The chemical problem at this site on the TIGR03792 family protein from Actinomycetota is its charge. Aspartates and glutamates are interspersed with arginines and a few nonpolar side chains, so a binder has to make up for the water it strips from both acids and bases.

Target sequence: MVIEFLTFEVDPAERDEWLAEEERHWSRYLESRPGFAGKEMWVDDDDPGRVHAIIRWESQQAWDDVPRADVAAVDEAMGEWCREAAMRAFRVIRDC

Starting antibody Fv: VH: EVQLVQSGAEVKKPGSSVKVSCKASGGKLSAVIISWVRQAPGQGLEWMGAIFPIRNTTNYAQKFQGRVTITADESTSTAYMELSSLRSEDTAVYYCARRRASFRGFDYWGQGTLVTVSS VL: NFMLTQPHSVSESPGKTVTISCTRSSGSDIGLWIQWYQQRPGSAPTTVIYEFRYRASGVPDRFSGSIDSSSNSASLTISGLKTEDEADYYCQSSDFSTKILVFGGGTKLTVL

Here is the predicted structure of the unmutated complex.
Amino acid sequence: MVIEFLTFEVDPAERDEWLAEEERHWSRYLESRPGFAGKEMWVDDDDPGRVHAIIRWESQQAWDDVPRADVAAVDEAMGEWCREAAMRAFRVIRDC
Amino acid sequence: EVQLVQSGAEVKKPGSSVKVSCKASGGKLSAVIISWVRQAPGQGLEWMGAIFPIRNTTNYAQKFQGRVTITADESTSTAYMELSSLRSEDTAVYYCARRRASFRGFDYWGQGTLVTVSS
Amino acid sequence: NFMLTQPHSVSESPGKTVTISCTRSSGSDIGLWIQWYQQRPGSAPTTVIYEFRYRASGVPDRFSGSIDSSSNSASLTISGLKTEDEADYYCQSSDFSTKILVFGGGTKLTVL
Repeated sequence: MVIEFLTFEVDPAERDEWLAEEERHWSRYLESRPGFAGKEMWVDDDDPGRVHAIIRWESQQAWDDVPRADVAAVDEAMGEWCREAAMRAFRVIRDC
Repeated sequence: EVQLVQSGAEVKKPGSSVKVSCKASGGKLSAVIISWVRQAPGQGLEWMGAIFPIRNTTNYAQKFQGRVTITADESTSTAYMELSSLRSEDTAVYYCARRRASFRGFDYWGQGTLVTVSS
Repeated sequence: NFMLTQPHSVSESPGKTVTISCTRSSGSDIGLWIQWYQQRPGSAPTTVIYEFRYRASGVPDRFSGSIDSSSNSASLTISGLKTEDEADYYCQSSDFSTKILVFGGGTKLTVL
């Protein structure tokens, strides 16, 4: 299990609408990907403009196999709702 | 197919300003971030700053704060970099480069614009 | 913020393998935001590797990237070295919070 951990900075006033657009485009795309194992969206109560996406992949290969052309197409579909994200990766070594 | 086409070479005097253009053809500036990167003769790449046109937000390297202004015109798919108070050490090739907001590397580079600052 | 340190030059014979390192200064781990660019003399840079592991379109399989957290470094590896690989190579990373990009000093690869 590998975690793709994304951090977004969004305008708090636009956050809920951005979350709806993000779900409509990114979550809809990701749910059909081979090896996609789930996604959570986290809001930081101490920083309302900071949002995290936590994407679970069954393997590093499943994540690496996502076509870059598809990523570009979903990014294009987001249009004016595109937001820049930081990315980190984690390997799950224990799960209860 | 996207191409970034930059304005032509310029010769400038110390103390003047230069404005370099970067036009995207075959694509739009929506959902992309445009960076400006310079390279002095025989030197490495130096990031100057970037613009995210959808958010109309800019970020500048500390070295260029107060001297650089980066703008974009979405209607013409053109980004601009203006550097003021030119010095001889500003002689360099100036590149624009773009990336998508969800990507971390530049997918296209402009051809470069030589700016020569001499007295 | 931080600096990326590369060897000034490396050289190797055709058909061999070369590795170019990129080490992040103190303050934080190297992370996964490492890009590699190739620049031939007189040309604009082109992207070789992004996000430490993805090859850009048209880049041969003999180019690969990796991270070594124990040495706080990233590496570009070129196997089956060809004379057309002779170029300057730059690593690049960024700081999300400040949105600042940093290039390494560059490495001149000579193929002899």

HC and LC mark the binder's heavy and light chains, each numbered sequentially rather than by an antibody scheme; residues without a prefix belong to the target. Nothing here was measured, and every structure and outcome is a computed prediction.

## Round 1: LC L32F and LC F96R

With the starting Fv as the working design, LC L32F plus LC F96R lowered predicted affinity. In CDR-L1, LC F32 kept the leucine's contact with M87 and added W63 and A89. In CDR-L3, LC R96 gave up packing on A85 and A86 and lay against R88, while HC R100 stopped packing on D75. Repulsion from R88 may have outweighed the new contacts, though neither mutation was tested alone. Both were dropped.

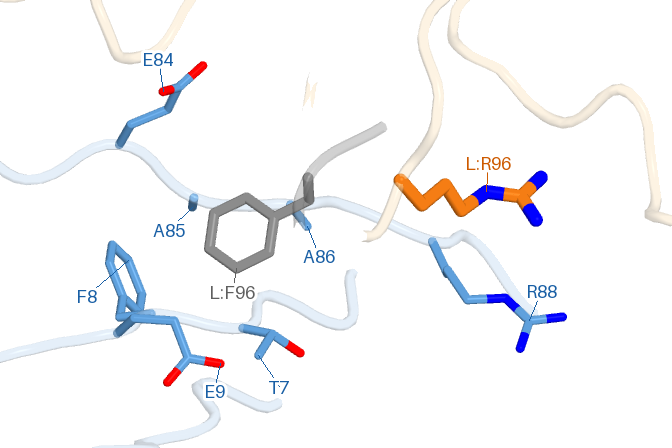
LC F96R, with the old side chain gray, the new one orange, and target residues including A85, A86 and R88 blue. These views use one predicted model apiece and draw its polar contacts as dashes; the text follows the consensus of the predictions, so the two can differ.

## Round 2: HC R55W and HC S102H

HC R55W with HC S102H seemed to leave predicted affinity far lower. HC R55, in CDR-H2, had formed a salt bridge with E14 and rested against R83 despite their like charges. HC S102, in CDR-H3, had hydrogen-bonded to D75. Rings may fit these polar spots poorly, but the variant could not be placed reliably, leaving its contacts unknown.

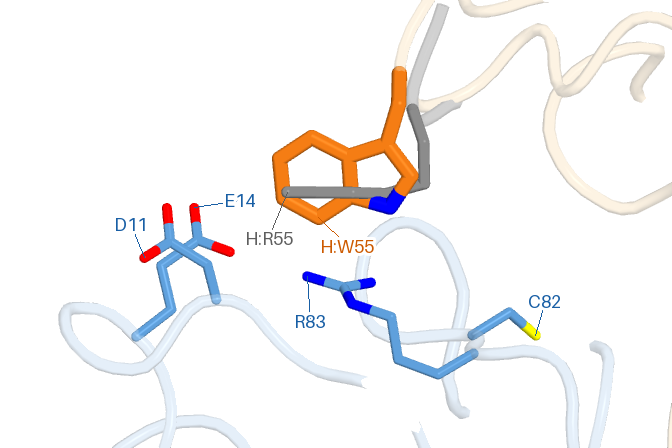
HC R55W overlaid on the earlier pose, near E14, C82 and R83.

## Round 3: HC I33R and HC R55S

For HC I33R with HC R55S, expected binding was far weaker than the working design's. HC I33, in CDR-H1, had leaned on E84. An arginine there could in principle pair with that acid, whereas HC S55 was probably too short to reach E14. No dependable pose emerged to check either idea.

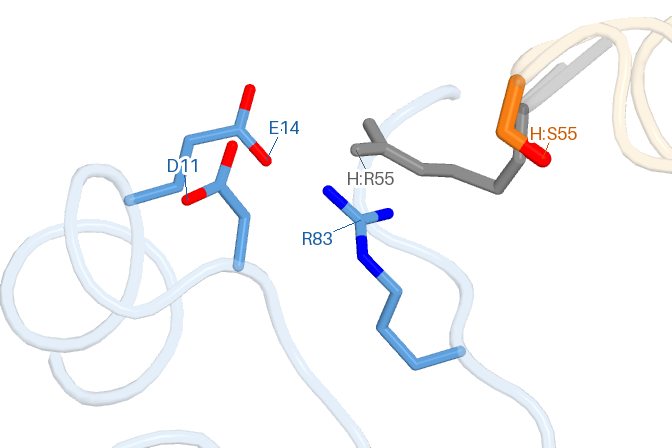
HC R55S superimposed on the earlier pose, with D11, E14 and R83.

## Round 4: HC F103W and LC R53I

Against the working design, HC F103W plus LC R53I sharply lowered modelled affinity. HC F103, in CDR-H3, had covered R68, V71 and A72, and LC R53, in CDR-L2, had paired with D64. Either crowding by the larger ring or loss of the charge could have been responsible, as the binding mode was unresolved.

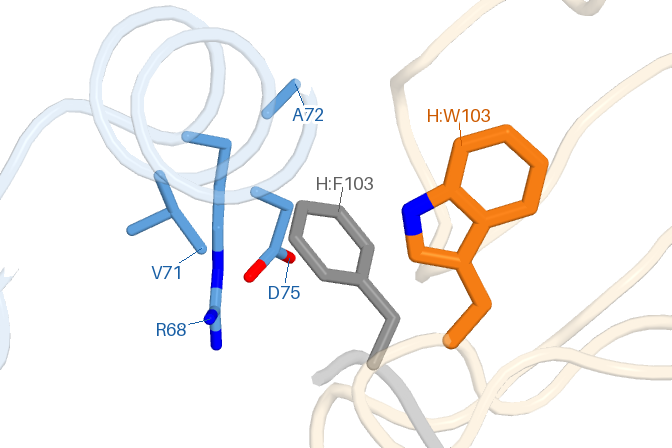
HC F103W beside R68, V71, A72 and D75.

## Round 5: HC F52V and LC R53N

HC F52V with LC R53N appeared to leave computed affinity much lower. Valine removed the CDR-H2 ring that had rested on C82, and asparagine could not preserve the salt bridge to D64. With no trustworthy pose, the two costs could not be separated.

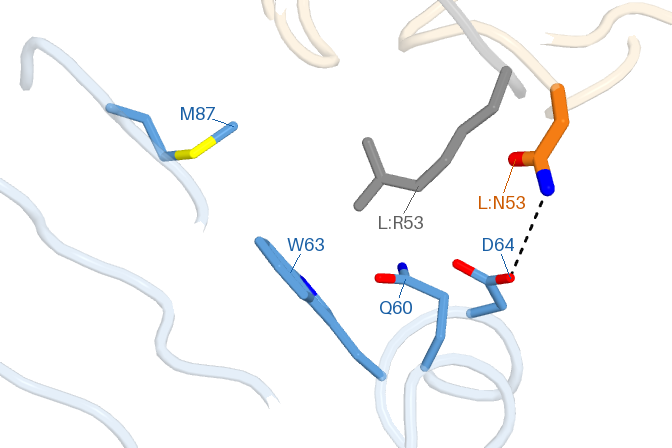
LC R53N with Q60, W63, D64 and M87.

## Round 6: HC F52W and HC R55Y

The variant combining HC F52W and HC R55Y was expected to bind far more weakly than the working design. Both mutations put large rings into CDR-H2, where the original residues had met C82, E14 and R83. Where the new rings would sit remained uncertain.

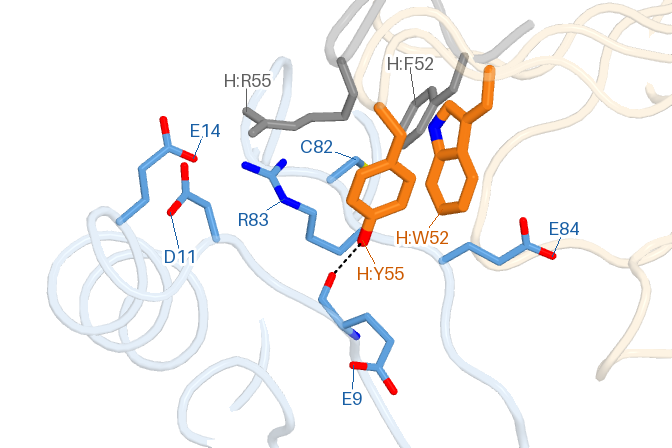
HC R55Y and HC F52W near E14, C82, R83 and E84.

## Round 7: HC F52W

Relative to the working design, HC F52W alone lowered predicted affinity. Tryptophan kept the contact with C82 and added R83 and E84, while HC R104 gained a salt bridge to E84. These contacts did not explain the loss, a reminder that touching more of the target need not help.

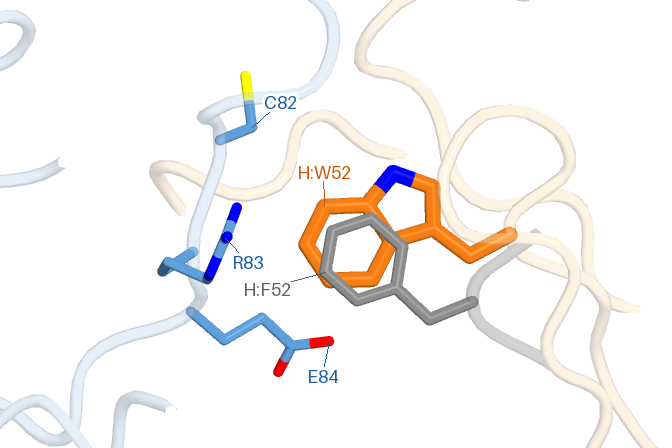
HC F52W alongside C82, R83 and E84.

## Round 8: HC R55Y

HC R55Y alone seemed to leave modelled affinity far lower, enough to account for the outcome of round 6. The salt bridge to E14 was no longer possible, and the Fv found no convincing placement. One reading is that the space by E14 and R83 suits a long, flexible, polar side chain better than a rigid ring.

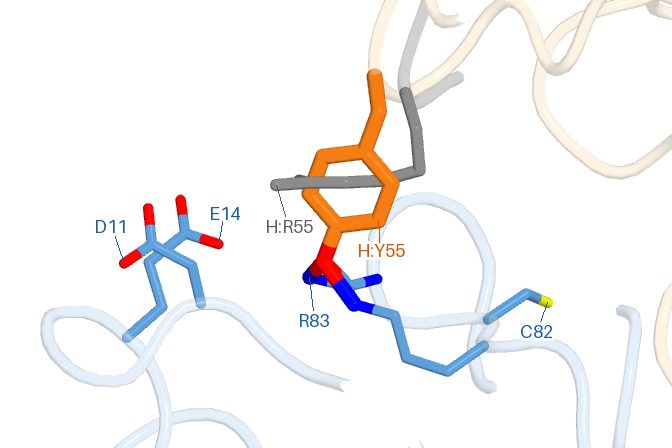
HC R55Y with D11, E14, C82 and R83.

## Round 9: HC I54H

For HC I54H, expected binding was much weaker than the working design's. The CDR-H2 isoleucine had packed against E80; histidine did too, and added a hydrogen bond to its backbone. The contacts offered no clear cause, although the cost of desolvating a polar ring is one possibility. The starting Fv remained the working design.

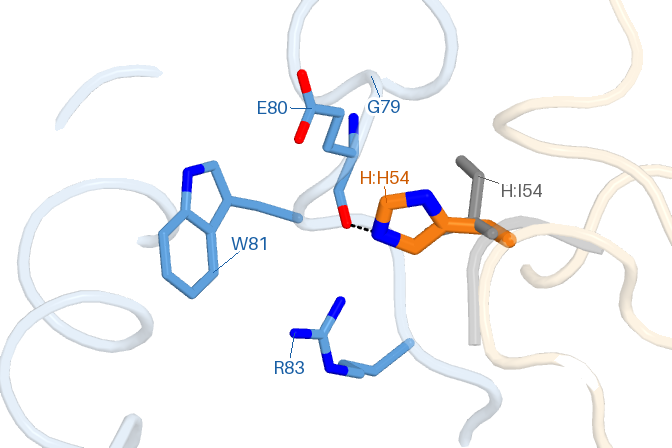
HC I54H near G79, E80, W81 and R83.

## Round 10: LC G31K and LC F96S

With the working design as the baseline, LC G31K plus LC F96S raised predicted affinity. In CDR-L1, lysine reached A89 where glycine had made no lasting contact. LC S96 only grazed A86 and M87, in place of the ring's packing on A85 and A86, and LC K99 lost its salt bridge to E84. Extra positive charge may have suited this acidic target, but neither mutation could be credited alone. Both were carried forward.

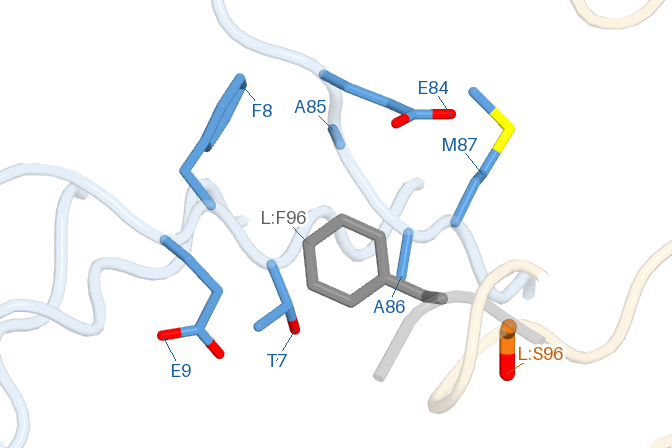
LC F96S with E84, A85, A86 and M87.

## Round 11: HC R55P and HC R104S

HC R55P with HC R104S appeared to leave computed affinity far below the new working design's. The first arginine had paired with E14, and the second, in CDR-H3, had hydrogen-bonded to the backbone of A85. Both replacements were shorter and uncharged, and proline may also have distorted CDR-H2, though the complex was too uncertain to tell.

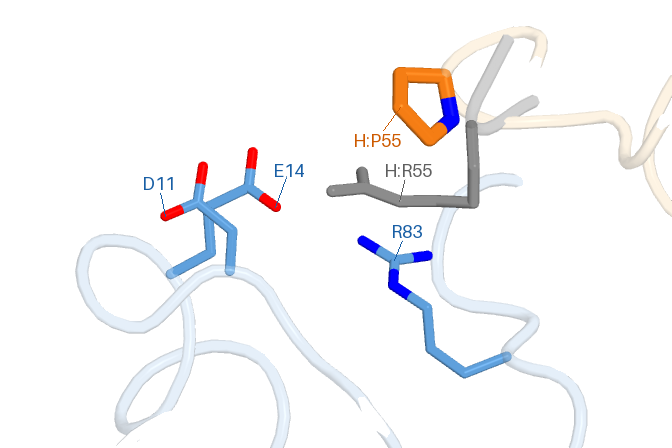
HC R55P laid onto the earlier pose, with D11, E14 and R83.

## Round 12: LC R53S

The LC R53S variant was expected to bind much more weakly than the working design. Arginine had packed against D64 and formed a salt bridge with it, whereas serine merely brushed R68. LC Y50 and LC Y54 lost contacts with R68, and HC S102 lost its packing on D75. New contacts to E84 from HC F52 and LC K99 did not compensate. The pairing with D64 probably anchored this side of the interface, consistent with rounds 4 and 5.

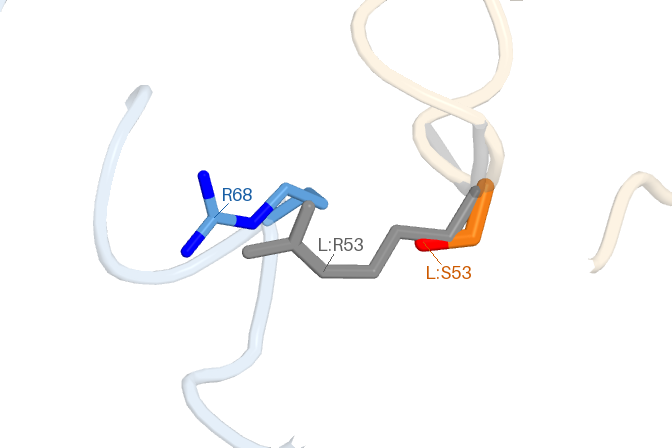
LC R53S near R68, with the old binder laid onto the new pose.

## Round 13: LC F52Y

Compared with the working design, LC F52Y raised modelled affinity. This CDR-L2 phenylalanine had made no persistent contact, while tyrosine just reached Q60 and D64. A hydroxyl plausibly suited that polar edge, though such faint contacts were only a partial explanation. The mutation was kept.

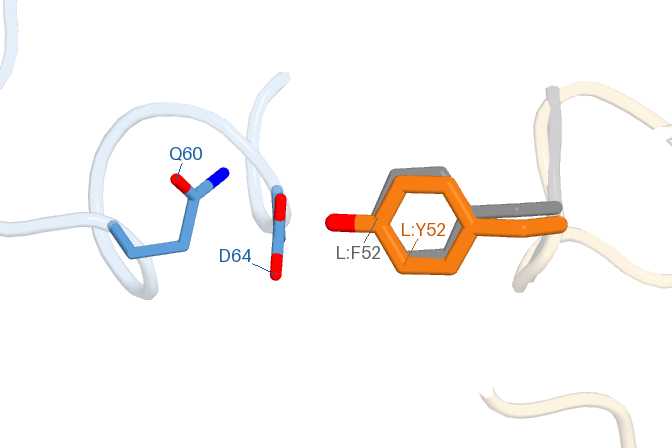
LC F52Y beside Q60 and D64.

## Round 14: HC R100Y and HC G105D

HC R100Y with HC G105D, both in CDR-H3, seemed to leave predicted affinity higher. In the working design, HC R100 had touched A72 and formed salt bridges with D75 and E76. Tyrosine instead packed against A72 and E76 and hydrogen-bonded to the latter. HC D105 paired with R68, where glycine had lacked a steady partner.

Elsewhere, HC A31 met D75 and E76, and the HC A101 backbone hydrogen-bonded to D75. LC W33 and LC R53 lost packing on W63 and D64 respectively, and LC Y54 lost its hydrogen bond to R68. A closer heavy-chain fit along the helix may have outweighed those losses. The mutations were carried forward together, their separate contributions unknown.

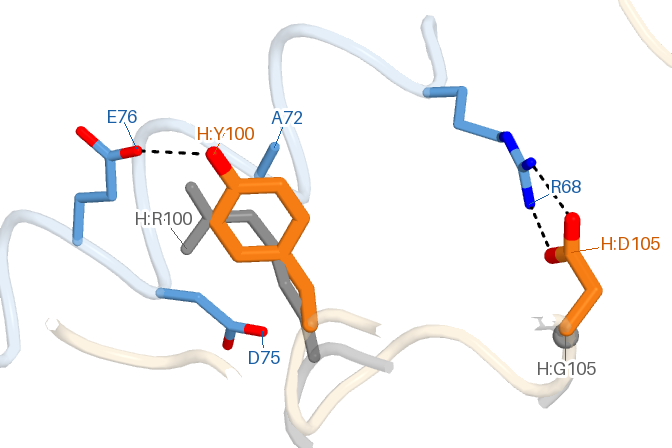
HC R100Y and HC G105D with R68, A72, D75 and E76.

## Round 15: HC R55Q and LC W33M

For HC R55Q with LC W33M, expected binding was on par with the working design's. Glutamine gave up the salt bridge to E14 but replaced the like-charge encounter with R83 with a hydrogen bond, possibly an even trade. In CDR-L1, methionine only skimmed M87, where tryptophan had packed. Neither mutation was adopted.

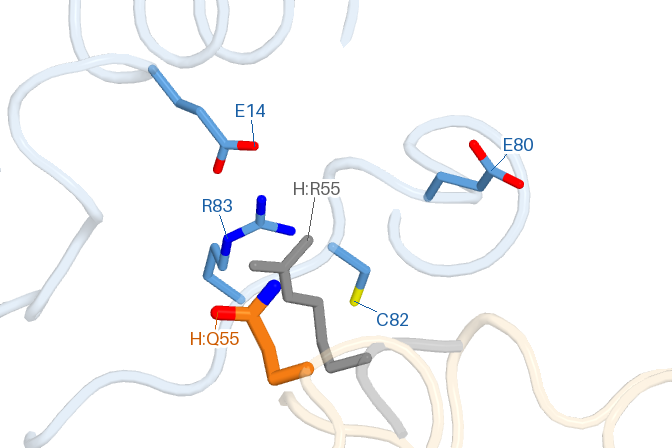
HC R55Q near E14, E80, C82 and R83.

## What the target wanted

The best design came from round 14 and carried LC G31K, LC F52Y, LC F96S, HC R100Y and HC G105D. It was predicted to bind far better than the start, with a confidently modelled interface.

Final sequence: VH: EVQLVQSGAEVKKPGSSVKVSCKASGGKLSAVIISWVRQAPGQGLEWMGAIFPIRNTTNYAQKFQGRVTITADESTSTAYMELSSLRSEDTAVYYCARRYASFRDFDYWGQGTLVTVSS VL: NFMLTQPHSVSESPGKTVTISCTRSSGSDIKLWIQWYQQRPGSAPTTVIYEYRYRASGVPDRFSGSIDSSSNSASLTISGLKTEDEADYYCQSSDSSTKILVFGGGTKLTVL

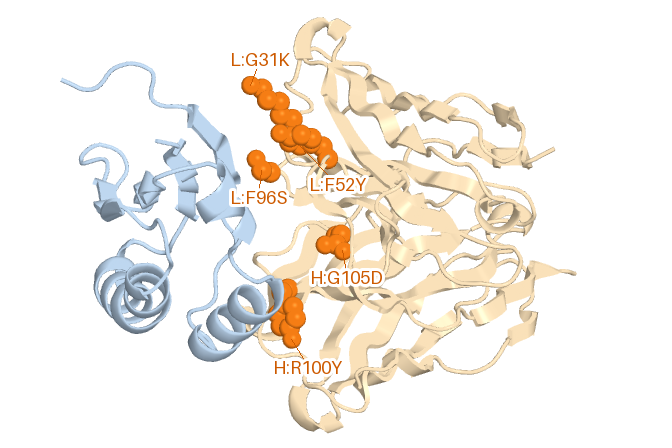
The final complex, with the target pale blue, the binder pale orange, and side chains changed from the start as orange spheres.

The predictions favored charges matched to particular partners: LC R53 with D64, HC R99 and LC K99 with E84, and HC D105 with R68. Between E14 and R83, they favored a long, flexible, polar residue at HC 55, with glutamine tolerated in one paired change. Along the helix, HC F103 and HC Y100 supplied aromatic packing while HC A101 and HC S102 hydrogen-bonded to D75. Against the target's loop, HC F52 and HC I54 supplied nonpolar contact and HC R104 held the backbone of A85. The light chain's edge did better with polar groups, namely LC Y52 and the combination of LC K31 and LC S96.

The predictions disfavored shortening LC R53, putting a ring at HC 55, enlarging HC F52 to tryptophan and exchanging HC I54 for histidine. Less certainly, they also argued against serine or proline at HC 55 and against an arginine at LC 96, next to R88.